User: My target is an Hpt domain-containing protein from Salinimonas, possibly just one domain of it. Where does my antibody Fv sit on it?

Target: MSDTPITFNREGALQRLMNNETLLNRILEIFFGQAETRLSDIRQDIQQGRYSDAQATTHGLKGSAGEVGAERLHRCLGDLEKALKENSAQAEELYKVAVVEYQQFSQQAR

Starting Fv: VH: EVQLQQSGTVLARPGASVKMSCEASGYTFTSFIMHWVKQRPGQGLEWIGAISPGNGLTSYIQKFKGKAKLTAVTSTTSVYMELSSLTNEDSAVYYCTLFNDYLFEDYWGQGTLVTVSA VL: EIVLTQSPVTLSVTPGDSVSLSCRASRDIDYYLHWFQQTSHESPRLLIKYADTLQSGIPSRFSGSGSGTDFTLSINSVETEDFGMYFCQQSVTYPYTFGGGTKLEIK

Expert: It covers a mostly helical surface, including hydrophobic Leu17, Met18 and Ile27 and a stretch from His59 to His74 that mixes glycines with charged residues. All structures and binding effects here are computed, not measured. Numbering is sequential along each chain, with no antibody scheme. Antibody residues are marked heavy or light; unmarked ones are the target's. Each variant is compared with the template, the best design so far.

User: I'm worried heavy S31Y+I33Y+Y102T + light Y94W might wreck binding. Should I be?

Expert: Yes, binding is predicted to worsen greatly. In the template, heavy Ile33 rests on Leu17 and Met18, heavy Tyr102 on Ile27 and Glu67, and light Tyr94 hydrogen-bonds to the Arg16 backbone. The variant cannot be placed reliably, so no single change takes the blame.

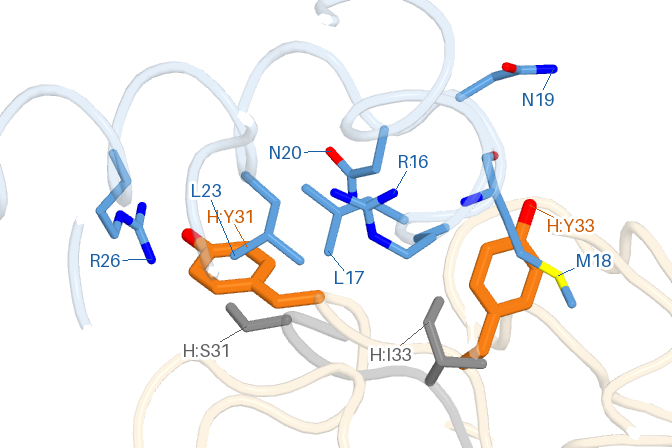
Heavy I33Y+S31Y overlaid on the template's pose, with old side chains gray, new ones orange, and target residues including Leu17, Met18 and Leu23 blue. Throughout, dashed lines are the polar contacts of just the one model drawn; only those that persist from model to model count as bonds in the text.

User: True or false: heavy S31R+S59T + light Y32S+T53N makes a weaker binder.

Expert: True, it is predicted to be much weaker, with no dependable pose. Light Tyr32 lies against Arg16 and hydrogen-bonds to Glu71, while the other replaced residues only graze the target. Serine may be too short to do the tyrosine's job.

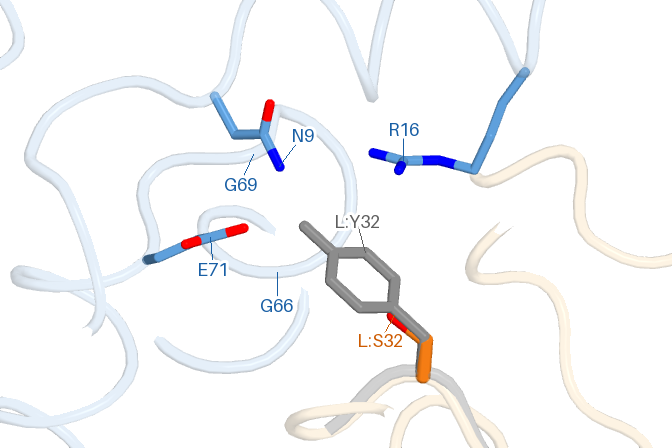
Light Y32S overlaid on the template's pose, near target Arg16 and Glu71.

User: Does heavy N55F + light D28K enhance binding?

Expert: No, predicted binding falls sharply, and the pose is uncertain. Lysine could relieve repulsion between light Asp28 and Asp3, but phenylalanine cannot reproduce heavy Asn55's hydrogen bond to the Met18 backbone, which may matter more.

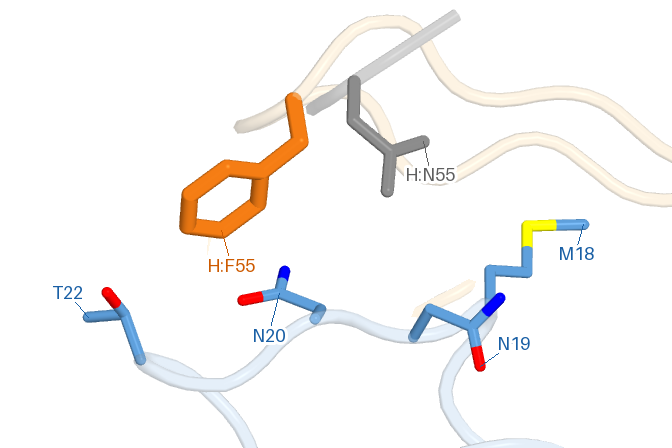
Heavy N55F near target Met18, Asn19 and Asn20.

User: Should I worry that heavy P53Q+D101Y might wreck binding?

Expert: No, predicted binding improves greatly, and this becomes the template. Heavy Asp101 skims Leu17, its replacement skims Glu67, and heavy position 53 makes no lasting contact either way. Elsewhere, heavy Ile33 gains Leu23, heavy Ser52 hydrogen-bonds to Asn20 and light Thr53 meets Gly63, though light Tyr31 loses its bond to the Gly66 backbone. Removing a negative charge near Leu17 and Glu67 may help, but neither change is tested alone.

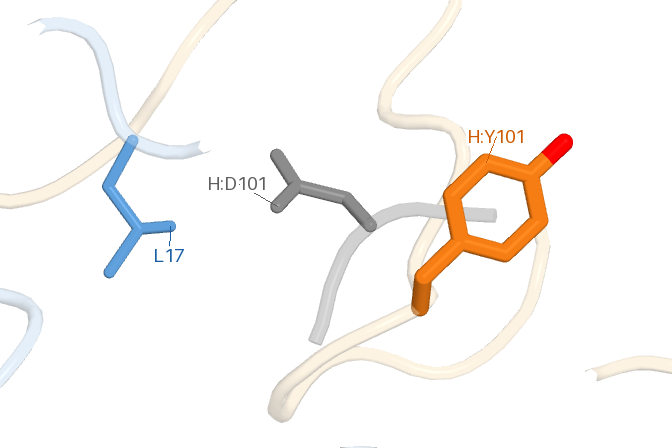
Heavy D101Y near target Leu17.

User: True or false: heavy G54F+Y102L + light D28E+D30L weakens binding.

Expert: False, predicted binding strengthens, making this the template. Heavy Leu102 gives up tyrosine's contacts with Arg16, Leu17 and Glu67, keeps Ile27 and adds Ile30. Light Leu30 replaces an acid near Glu71 with packing against Pro5. Light Glu28 leans on Asp3, and heavy Phe54 brushes Asn20. Hydrophobic fit and reduced repulsion plausibly outweigh the hydrogen bonds lost to Arg16 and Asn20.

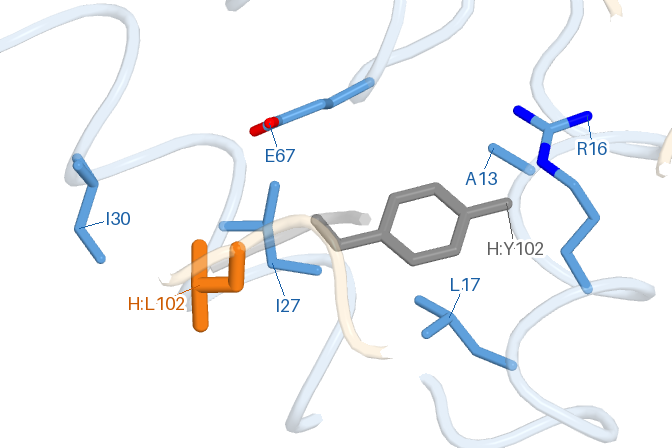
Heavy Y102L near target Arg16, Ile27, Ile30 and Glu67.

User: Does heavy L102M + light L30A enhance binding?

Expert: No, it reduces predicted binding. Heavy Met102 keeps Ile27 and trades Ile30 for Phe31 and Glu67, its backbone hydrogen-bonding to the latter. Light Ala30 no longer reaches Pro5. That gap, or methionine's flexibility, may cost more than the new contacts return.

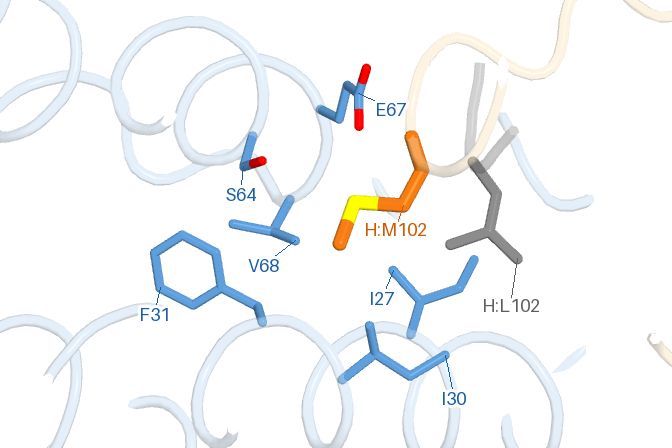
Heavy L102M near target Ile27, Ile30, Phe31 and Glu67.

User: I'm worried about heavy L57E + light V92N. Should I be?

Expert: Yes, binding is predicted to worsen. Heavy Glu57 hydrogen-bonds to Asn19, which leucine only grazes, but light Asn92 loses valine's contact with Met1, and heavy Leu102 slips off Ile27. The new bond may not repay that slip or the cost of a charge beside Met18.

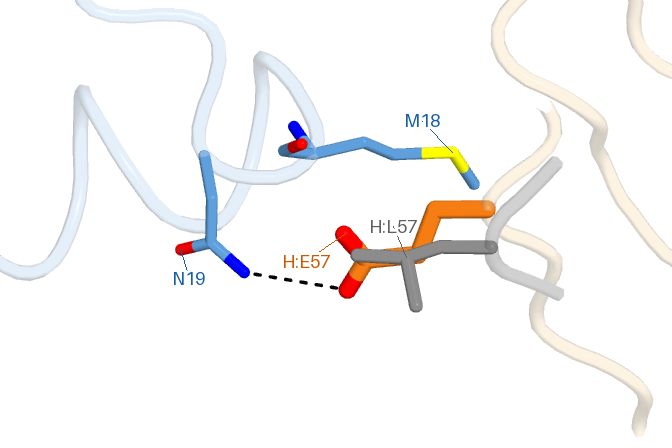
Heavy L57E near target Met18 and Asn19.

User: True or false: heavy Y101D + light L30E makes a weaker binder.

Expert: True, it is modelled as far weaker. Heavy position 101 loses its packing on Glu67, light position 30 leaves Pro5 and brings a negative charge near Glu71, and light Tyr32 stops packing there. Both acids probably suit this acidic patch poorly.

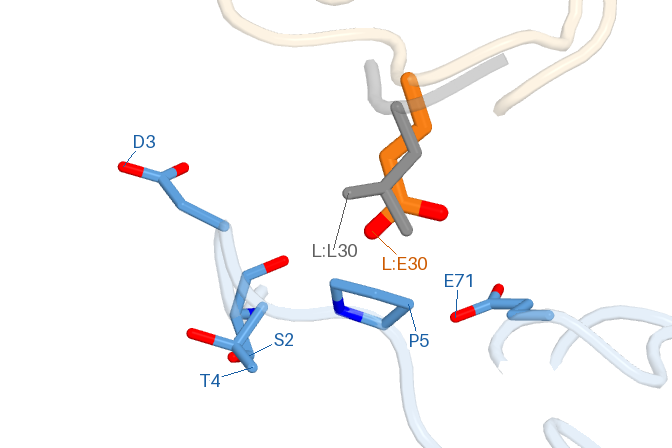
Light L30E near target Asp3, Pro5 and Glu71.

User: Does heavy Y101F+L102I + light Y31H+S91Y enhance binding?

Expert: No, computed binding drops steeply. Heavy Phe101 adds Leu17 and light Tyr91 hydrogen-bonds to Glu67, but heavy Ile102 loses Ile30. Light His31 keeps His74 while losing Gly66 and Glu71, and its loop neighbours let go of Asp3, Pro5 and the Glu71 hydrogen bond. Disturbing that loop may outweigh the gains.

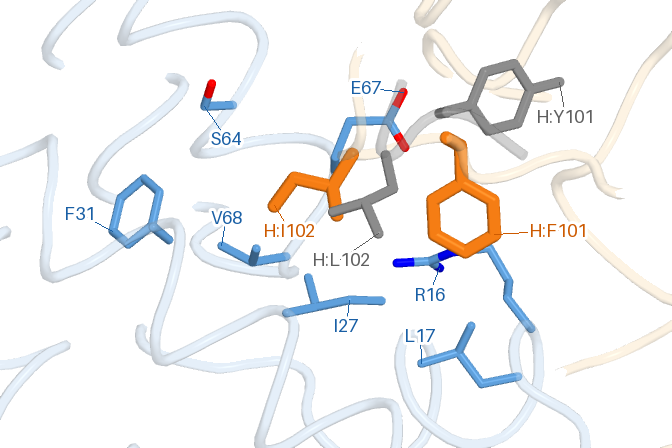
Heavy L102I+Y101F near target Leu17, Ile27 and Glu67.

User: Should I fear that light Y31S+T53S might wreck binding?

Expert: Yes, a large loss is predicted. Light Tyr31 spans Gly66, Glu71 and His74, whereas serine scarcely reaches His74. Light Ser53 loses threonine's packing on His59 and Gly63. Light Tyr32 also releases Glu71, and heavy Leu102 releases Ile27. Glycines leave the helix exposed, and serines are probably too small to cover it.

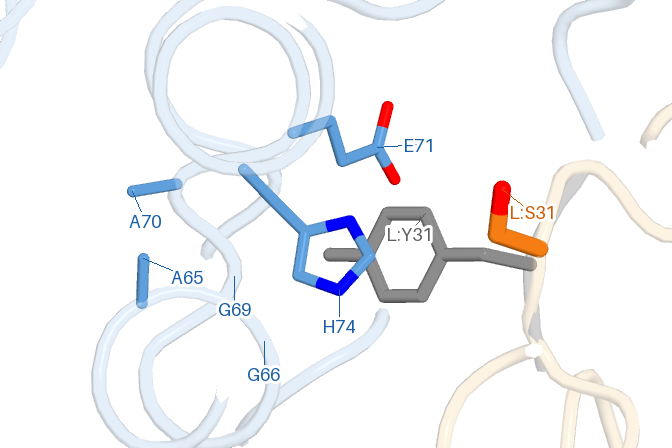
Light Y31S near target Gly66, Glu71 and His74.

User: True or false: light Q55L+V92D weakens binding.

Expert: False, it is predicted to bind more strongly and becomes the template. Neither new residue holds a steady contact, light position 92 loses Met1, and light Lys49 loses its salt bridge to Glu67. The contacts do not explain this gain.

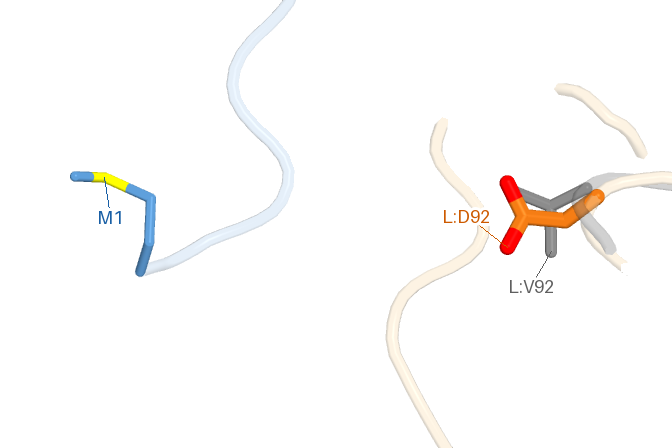
Light V92D near target Met1.

User: Does heavy T58M+F104N + light L30T+Y31S enhance binding?

Expert: No, predicted binding is much poorer, and no trustworthy pose emerges. In the template, heavy Phe104 covers Gly63 and Ser64, light Leu30 covers Pro5 and Glu71, and light Tyr31 lies over Gly66, bonding to its backbone. Smaller polar replacements probably strip away that packing.

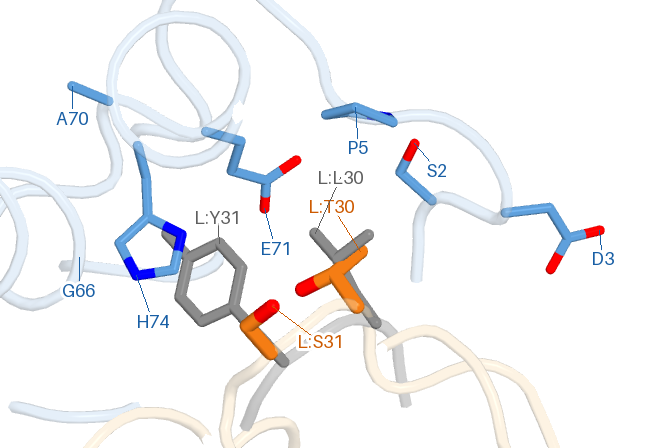
Light Y31S+L30T near target Pro5, Gly66, Glu71 and His74.

User: I'm worried heavy I33Y+A50M+F104H + light L54S might hurt. Should I be?

Expert: Yes, binding is expected to suffer badly, and the variant's placement is unresolved. Heavy Ile33 and heavy Ala50 already touch Met18, so larger residues may crowd it, while histidine offers Gly63 a more polar ring. Light Leu54 bonds to His59 through its backbone, which serine could in principle preserve.

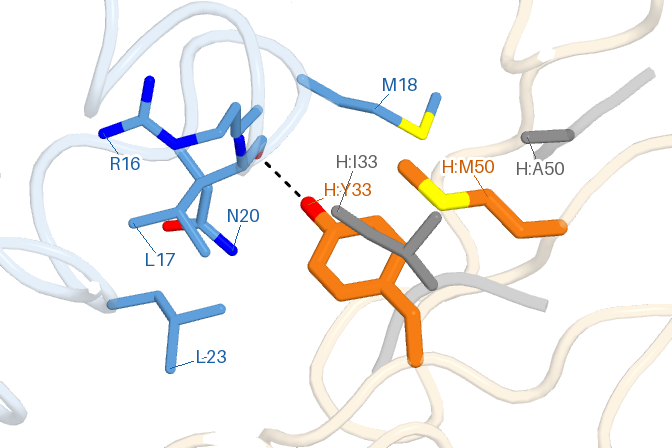
Heavy I33Y+A50M near target Leu17 and Met18.

User: True or false: heavy S52D+F54V+Y101F + light D52N makes a weaker binder.

Expert: True, predicted binding is far weaker. Heavy Asp52 swaps Met18 packing for a hydrogen bond to Asn20, heavy Val54 loses Asn20, and heavy Asn55 releases the Met18 backbone. Heavy Phe101 keeps Leu17 but loses Ile27 and Glu67. Light Asn52 replaces the Lys62 salt bridge with hydrogen bonds. Any of these could contribute, and light Lys49 regaining Glu67 does not compensate.

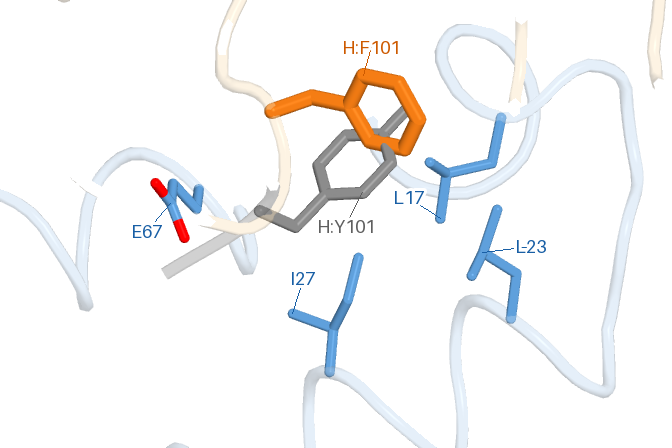
Heavy Y101F near target Leu17, Ile27 and Glu67.

User: Does heavy F104I + light Y94F enhance binding?

Expert: No, it greatly reduces modelled binding. Heavy Ile104 loses Gly63 and Ser64. Light Phe94 still lies against Gln15, Arg16 and Met18 but lacks the hydroxyl to bond with Arg16's backbone. Heavy-chain contacts with Met18, Arg26 and Glu67 also lapse. Both the flat ring and the hydroxyl may matter.

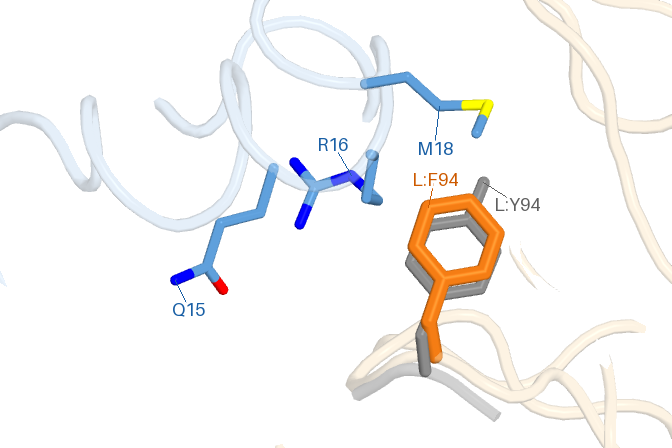
Light Y94F near target Gln15, Arg16 and Met18.

User: Which design comes out best?

Expert: The one carrying heavy P53Q+G54F+D101Y+Y102L + light D28E+D30L+Q55L+V92D. It is predicted to bind far better than the start, with a confidently modelled interface.

Final Fv: VH: EVQLQQSGTVLARPGASVKMSCEASGYTFTSFIMHWVKQRPGQGLEWIGAISQFNGLTSYIQKFKGKAKLTAVTSTTSVYMELSSLTNEDSAVYYCTLFNYLLFEDYWGQGTLVTVSA VL: EIVLTQSPVTLSVTPGDSVSLSCRASREILYYLHWFQQTSHESPRLLIKYADTLLSGIPSRFSGSGSGTDFTLSINSVETEDFGMYFCQQSDTYPYTFGGGTKLEIK

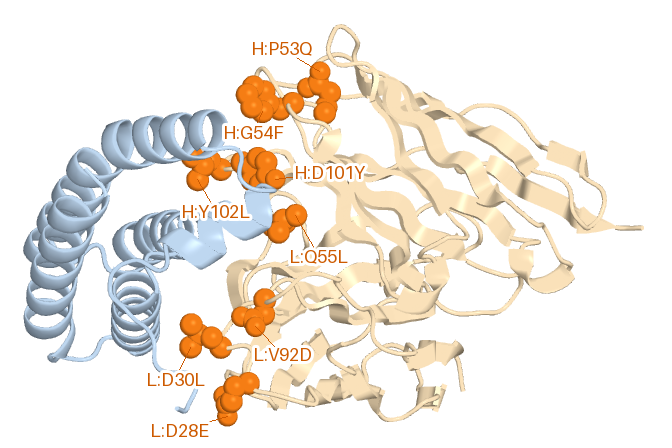
The final complex, with the target pale blue, the antibody pale orange and side chains that differ from the start as orange spheres.

User: What does this target want from a binder?

Expert: Changes come in groups, so individual roles are inferred. The predictions favor heavy Tyr101 and Leu102, alongside heavy Phe29, on the hydrophobic patch around Ile27. They favor aromatic rings over the helix glycines, heavy Phe104 at Gly63 and light Tyr31 at Gly66, and nonpolar light Leu30 against Pro5.

They also favor keeping the polar anchors: heavy Asn55 and light Tyr94 to the Met18 and Arg16 backbones, light Tyr32 to Glu71, and light Asp52 to Lys62. They argue against acids at heavy 101 or light 30, extra bulk at heavy 33 and 50 beside Met18, and small polar replacements for the interface aromatics.